# Shaping a nanobody against Paramecium CFAP300

Our target is cilia- and flagella-associated protein 300 from Paramecium, or possibly one domain of it: MQIESDNQVTNQSYSFFRQENTILDDKKFMEILQKWGLQHSIKVSTFLFDIKFDHLNPNQFLLDLFNSKDVRGSLHYVSFKQNVLLSQIKFQPLTCKSIKLDLFDKLTEDKIVVKGHIKQCFEEQFENIQIADELRKALVLEDSEQYCVFNEADRQELLFKLFQILVLGGQLCQYEDEIQAYLDWTKYLYKNTVNARKYADKDEIYIDSYAYDIRKLENSYSSDHPQNVMYVVVNPSLRIVNIIENQWLKVW

Our starting nanobody is: QVQLVESGGGLVQAGGSLRLSCAASGFTSRINAMAWFRRAPGKEREFVAAIIGSRGSTFYTDSVKGRFTISRDHAKNTVSLQMNSLRPEDTAVYYCAAYVDSGDDDYFYYIEYWGQGTRVTVSA

Computed backbone of the complex, before any changes:
């Protein structure tokens, strides 16, 4: 007689293997990223992994990920100490349930966007971010009326985090007057990093992805600025993990 | 409608080779990815290989890397899986899947289509 509790799953370590992706190869995307000052700062890396993802224990997955040679050799903004393994990671789960852009309908409803145009405002600075419109107030300026357009649950969506990367941009960013370009390329990035699907014979849409906001990798990385981010998106059925990095780069 | 028809399964000795083929037909939207999955007796369906995007980036599960090759024929809308150095543990029903844009600009999910599967048996 087999006892299920006696068949403990072994504590196997995940292995990761770099895979090329074409997400940043789209010429139109690269042109707009140049306009937004992101062409050298936004990075997307893809890896395969060998063991079924345990979503109830993401800490072990993330430790193995950032201790993997292939991953360490591929990341752009992390200062790993040679031959020193991480023992702890600070991260937060993100909500990854969006199947449309309706999260951003609030921008029109609350008149941050009017007839597709982003409402301008007096220029001010917040942590090296130039705020010249109400959209950027809504994203980062906690004391503004516009900040309340999105509640905390909205802000914890991976879709929102990707939108924020593109809107905030990088150094020498040329802001859009209209919202549509930000929405279009947010959709592109999300579709290429998240596994959202609908079975042809079923009426339900499934998100087969888990997303994590990486806050700190000991002394090797810290998310210390709204533009300095690292998101891990795990797609268990495909055994793929995507890492999205951005850092505001000083040109000097 | 997208229809997926697998072929090429059968019985083969360990160390042998088989080539699976999956023909896709339909007219609604472009196929963004095609993949092979397998289900061994008593086990969950697992990913084997995929070919994704217009450039045809390929992905493989570790247990088949170096032995299996996925390829695509754009003209015939067909994906193939060349399986070399077969082992008894490769015994499974192999399923073709296709991931197709929804055709709705407001949504960003893929419609997932499945074939009926083709049986591969690898004898010791």
């Amino acid at each position: 007689m087999q006892i299920e509790s006696d068949n403990q799953v072994t504590n196997q370590s995940y292995s990761f293997f770099r895979q090329e992706n074409t997400i940043l190869d789209d010429k139109k995307f690269m042109e707009i990223l140049q306009k937004w000052g992101l062409q050298h700062s936004i990075k997307v890396s893809t890896f395969l992994f060998d063991i079924k993802f345990d979503h109830l224990n993401p800490n072990q997955f993330l430790l193995d990920l950032f201790n993997s040679k292939d991953v360490r050799g591929s990341l752009h903004y992390v200062s790993f100490k040679q031959n020193v393994l991480l023992s702890q990671i600070k991260f937060q789960p993100l909500t990854c349930k969006s199947i449309k852009l309706d999260l951003f309908d609030k921008l029109t409803e609350d008149k941050i966007v009017v007839k597709g145009h982003i409402k301008q405002c007096f220029e001010e600075q917040f942590e090296n971010i130039q705020i010249a419109d109400e959209l950027r107030k809504a994203l980062v300026l906690e004391d503004s009326e516009q900040y309340c357009v999105f509640n905390e649950a909205d802000r914890q969506e991976l879709l929102f985090k990707l939108f924020q990367i593109l809107v905030l941009g990088g150094q020498l960013c040329q802001y859009e007057d209209e919202i549509q370009a930000y929405l279009d390329w947010t959709k592109y990035l999300y579709k290429n990093t998240v596994n959202a699907r609908k079975y042809a014979d079923k009426d339900e849409i499934y998100i087969d992805s888990y997303a994590y906001d990486i806050r700190k990798l000991e002394n090797s990385y810290s998310s210390d600025h709204p533009q300095n981010v690292m998101y891990v998106v795990v797609n268990p059925s495909l055994r793929i993990v995507n890492i999205i990095e951005n850092q505001w780069l000083k040109v000097w | 409608q997208v229809q997926l028809v697998e072929s090429g399964g059968g019985l083969v000795q360990a160390g042998g080779s088989l080539r699976l083929s999956c023909a896709a037909s339909g007219f609604t939207s472009r196929i963004n990815a095609m993949a092979w999955f397998r289900r061994a007796p008593g086990k969950e369906r697992e990913f084997v290989a995929a070919i994704i995007g217009s450039r045809g980036s390929t992905f493989y599960t570790d247990s088949v890397k170096g032995r299996f090759t996925i390829s695509r024929d754009h003209a015939k809308n067909t994906v193939s899986l060349q399986m070399n150095s077969l082992r008894p543990e490769d015994t499974a029903v192999y399923y073709c899947a296709a991931y197709v844009d929804s055709g709705d600009d407001d949504y960003f999910y893929y419609i997932e289509y499945w074939g009926q599967g083709t049986r591969v048996t690898v004898s010791a």

Let's look at the site. The binder's CDR3 loop pairs its backbone with a target strand running through A196, R197 and K198, and reaches between the target's I99 loop and the helix carrying K187, Y190 and K191. CDR2 and the framework cover a second patch, around target L48, L238 and I240. Numbering is sequential along each chain and follows no antibody scheme.

Every structure and effect here is a computed prediction, untested by experiment. Each variant makes one replacement in the working design, our best binder so far, and is compared with it.

## 1. Y109D

We begin in CDR3 with Y109D, and predicted binding is much weaker. The tyrosine lies against target A196, R197, K198 and I205; with aspartate, the binder cannot be placed reliably. An acid might seem suited to those basic neighbors, but it probably cannot cover the surface a ring does. We keep Y109.

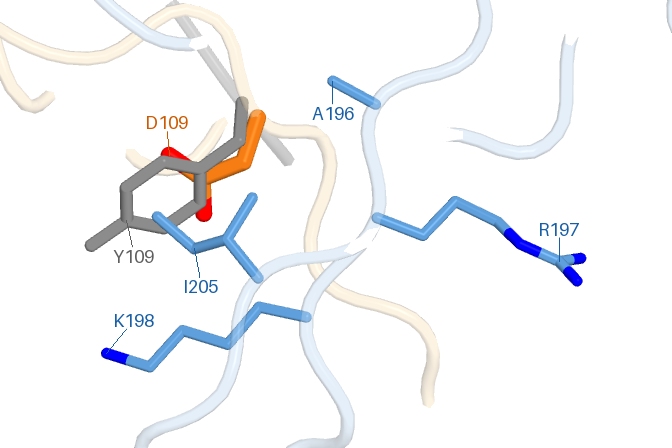
Y109D is shown with the old side chain in gray, the new one in orange, and target A196, R197, K198 and I205 in blue. Only one of the repeated predictions is pictured each time, with dashes for its possible hydrogen bonds; the description keeps to bonds found in a majority of the models.

## 2. E112Y

E112Y gives a poorer predicted binder. The glutamate forms a salt bridge with target R197, rests against Y199, and makes backbone hydrogen bonds with K198 and A200. The variant's pose is uncertain, so we can only suspect the lost charge or the added bulk. E112 stays.

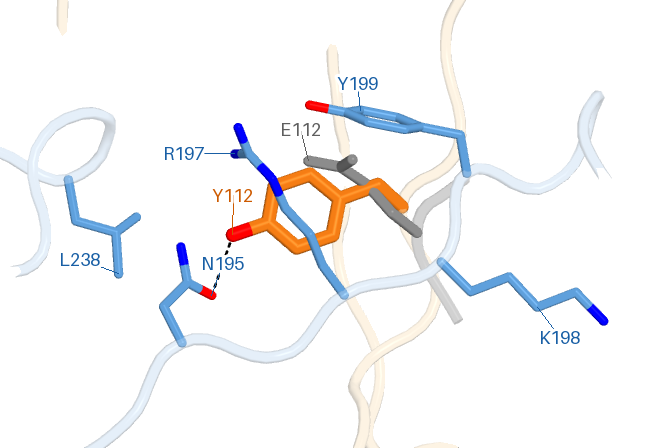
E112Y appears with target N195, R197, K198, Y199 and L238.

## 3. Y109V

With Y109V, predicted affinity falls, and no dependable complex emerges. Valine is nonpolar and costs less than aspartate did, but it is presumably too short to span target A196 through K198 and I205 as tyrosine does. We again keep the ring.

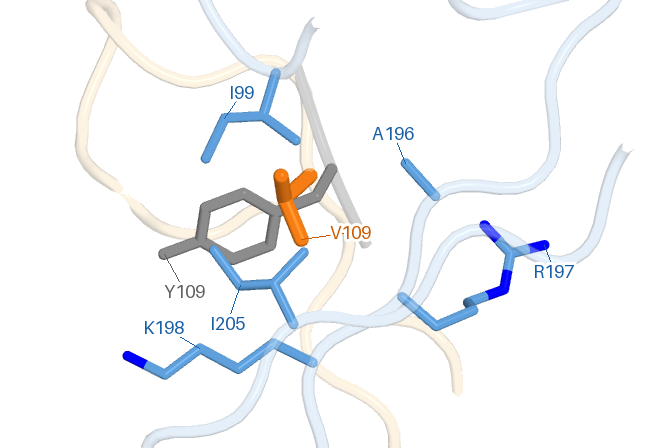
Y109V is drawn beside target I99, A196, R197, K198 and I205.

## 4. F108Y

F108Y is expected to hurt badly. The phenylalanine nestles among target S98, I99, K100, L159, K187 and Y190, with its backbone hydrogen-bonded to I99. Adding just a hydroxyl leaves the binding mode unresolved, which suggests a pocket with little room for a polar group. We retain F108.

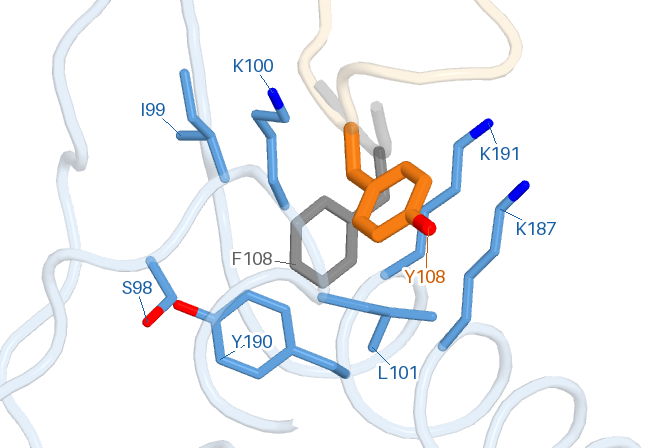
F108Y is seen among target residues including I99, K100, K187 and Y190.

## 5. D106T

D106T leaves predicted binding about the same. The aspartate only grazes target I99, K100, L101 and K187. Threonine settles against K100, and binder F47 picks up target L48, but these contacts bring no clear benefit, so the working design stands.

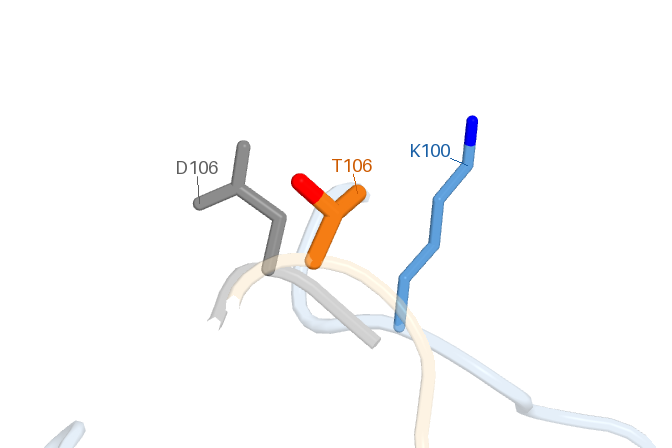
D106T is shown next to target K100.

## 6. R55K

Over in CDR2, R55K is computed to be roughly neutral. Both side chains touch target T22 and form a salt bridge with D25, so either positive group seems to serve. We stay with arginine.

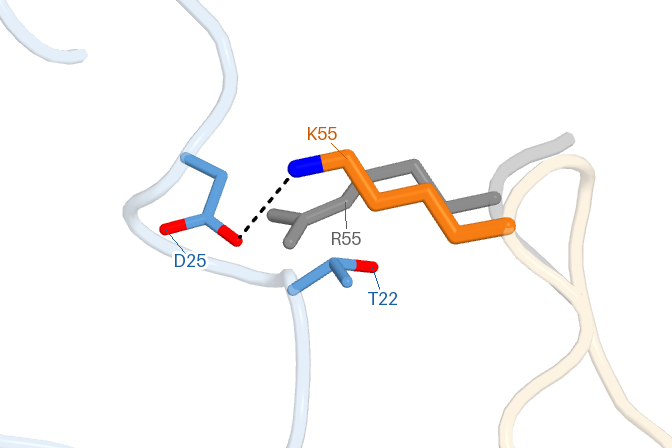
R55K appears with target T22 and D25.

## 7. G103D

Back in CDR3, G103D makes a better predicted binder. Neither residue has a persistent contact with the target, so the contacts don't explain this. Aspartate might restrain the loop or suit the generally basic surface of the site. We carry G103D forward.

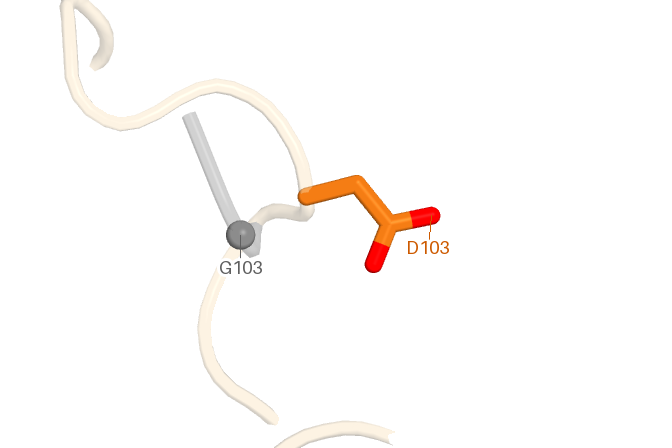
G103D is shown with no target residue near enough to draw.

## 8. Y99E

Y99E is computed to be strongly unfavorable. This CDR3 tyrosine leans on target R197. Glutamate keeps that contact and adds a salt bridge, while binder F47 loses its contact with target L238. The ring may help seat the binder in a way a charge pair cannot, and we keep it.

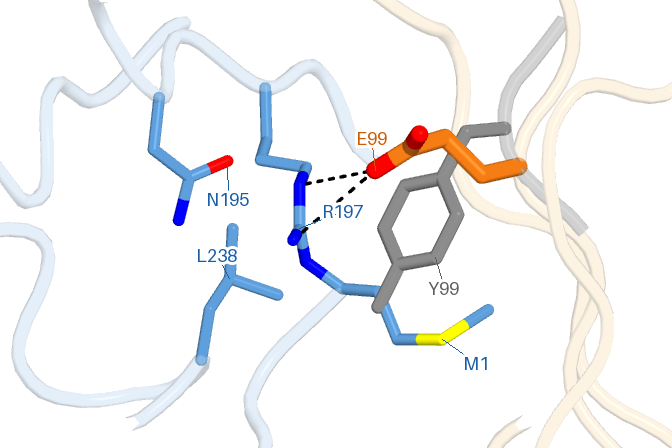
Y99E is drawn with target M1, N195, R197 and L238.

## 9. Y99D

With the shorter acid, Y99D, predicted binding is weaker. Aspartate trades the ring's packing against target R197 for a salt bridge. Binder F47 again loses target L238, and binder R55 no longer rests against target D25. Both acids find the arginine, yet neither appears to replace what tyrosine provides, so Y99 remains.

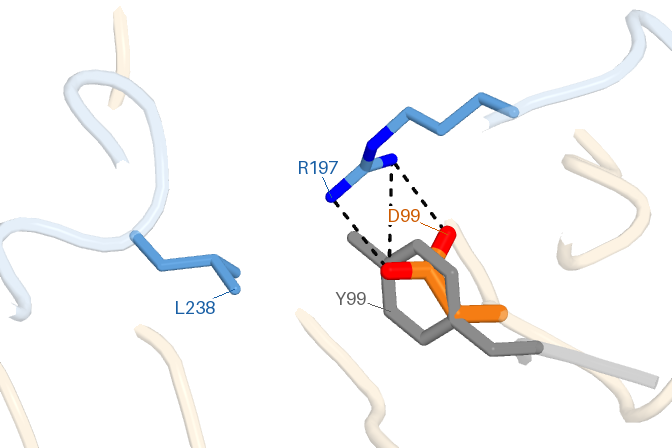
Y99D is seen beside target R197 and L238.

## 10. Y110L

Y110L makes little difference to predicted affinity. Leucine gives up the tyrosine's contact with target K191 but preserves the backbone hydrogen bonds to A196 and K198. Elsewhere, binder F108 gains packing against target S98, and binder R55 loses it against target D25. This ring seems dispensable, though we have no reason to adopt leucine.

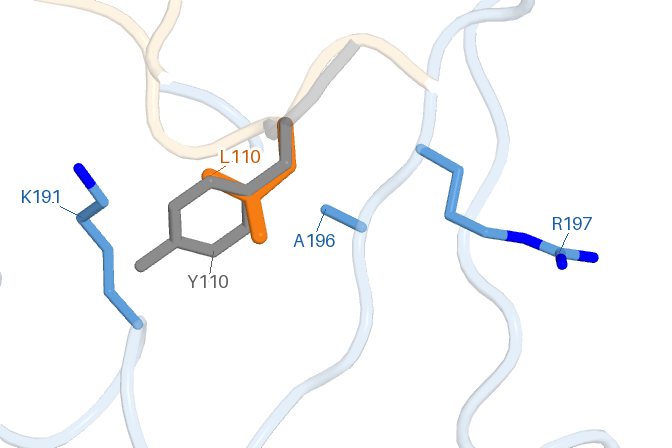
Y110L appears with target K191, A196 and R197.

## 11. Y107P

With Y107P, predicted affinity falls sharply. The tyrosine lies along target I99 and K100, whereas proline meets K187. Next door, binder F108 loses its backbone hydrogen bond to target I99, and binder R55 loses its packing on target D25. Proline's rigid backbone probably distorts this stretch of CDR3, so we leave Y107 alone.

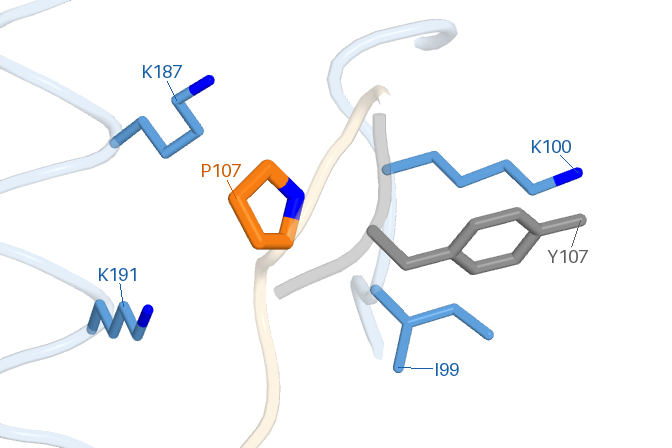
Y107P is drawn among target I99, K100, K187 and K191.

## 12. F59V

F59V, in CDR2, is expected to help. In the working design the phenylalanine touches target Q19, T46 and I240; valine sits against L48 instead. Binder F47 gains target R239, binder I52 gains target I240, and binder D62 forms a backbone hydrogen bond with target D50, although binder R55 loses its packing on target D25. The smaller side chain may let this whole face settle more snugly. F59V joins G103D in the working design.

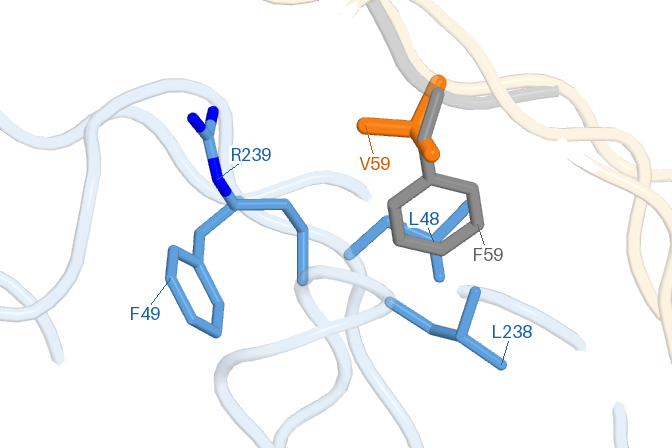
F59V is shown with the old binder laid onto the new pose, beside target L48, F49, L238 and R239.

## 13. I52R

I52R, also in CDR2, is a poorer predicted binder. Isoleucine presses against target I240, while arginine only brushes L238 and I240. The contacts just gained by binder F47, V59 and D62 disappear. Binder D62 now touches target F17 and binder D101 pairs with target K191, apparently without making up the loss. This nonpolar spot seems ill suited to a long, charged side chain, and we keep I52.

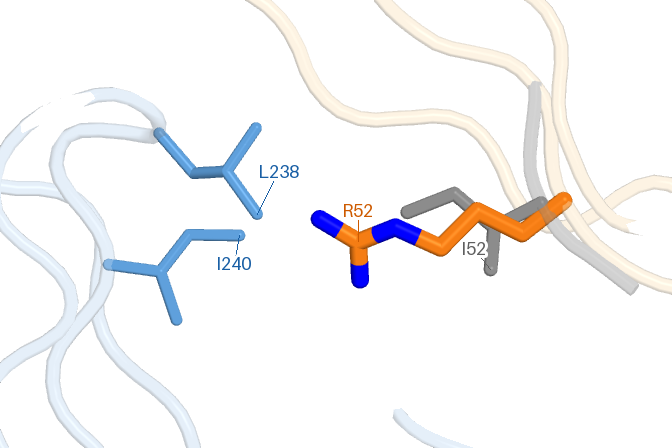
I52R is shown with the old binder overlaid on the new pose, near target L238 and I240.

## 14. Y110E

With Y110E, predicted binding is much stronger. The tyrosine's packing and hydrogen bond with target K191 go, the backbone bonds to A196 and K198 remain, and glutamate forms a salt bridge with R197. That arginine changes partners, giving up its contacts with binder E112 and its hydrogen bond with binder Y99. Meanwhile, binder F108 gains target K191.

Leucine here was neutral in an earlier working design, so the gain plausibly comes from the new charge more than from removing the ring. We carry Y110E forward.

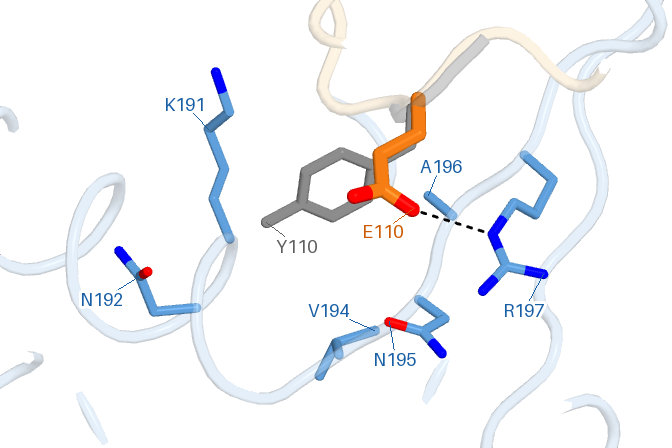
Y110E appears with target K191, N192, V194, N195, A196 and R197.

## 15. Y99E

Y99E, now alongside V59 and E110, is expected to hurt severely. The tyrosine lies against both target R197 and L238, and the variant yields no trustworthy pose to compare. As before, we can infer that an acid is a poor substitute for this ring, which stays.

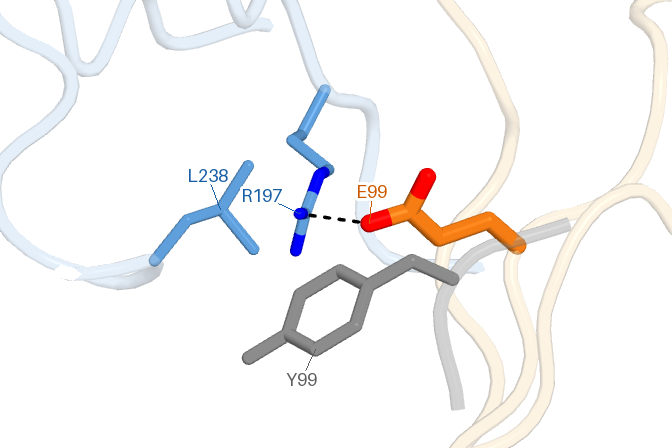
Y99E is drawn beside target R197 and L238.

## What this target wants

The best design overall combines F59V, G103D and Y110E, and its predicted binding is far stronger than that of our starting nanobody: QVQLVESGGGLVQAGGSLRLSCAASGFTSRINAMAWFRRAPGKEREFVAAIIGSRGSTVYTDSVKGRFTISRDHAKNTVSLQMNSLRPEDTAVYYCAAYVDSDDDDYFYEIEYWGQGTRVTVSA

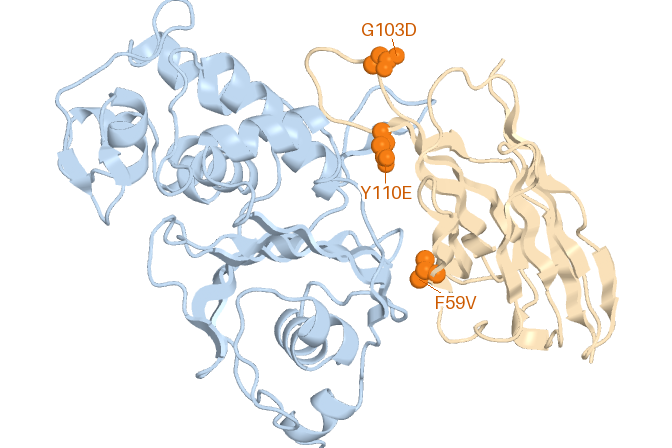
The whole final complex shows the target in pale blue, the binder in pale orange, and the side chains from F59V, G103D and Y110E as orange spheres.

In this confidently modelled interface, the predictions favor a CDR3 that pairs its backbone with target I99, A196, K198 and A200. They favor phenylalanine at binder position 108, in the pocket by target L159 and Y190, and tyrosines at binder positions 99, 107 and 109 for packing. Glutamate is preferred at binder 110, facing target R197, and is retained at 112, where it ends up hydrogen-bonded to target Y206. Aspartate is favored at binder 103 for reasons the contacts leave open.

On the second patch, the predictions favor compact nonpolar side chains, with binder V59 against target L48 and binder I52 against target I240.

The binder changes they disfavor are arginine at 52, proline at 107, a hydroxyl on the ring at 108, small residues at 109, tyrosine at 112 and acids at 99. Placement of charge matters here: an acid can reach target R197 from either 99 or 110, but only at 110 is it expected to help.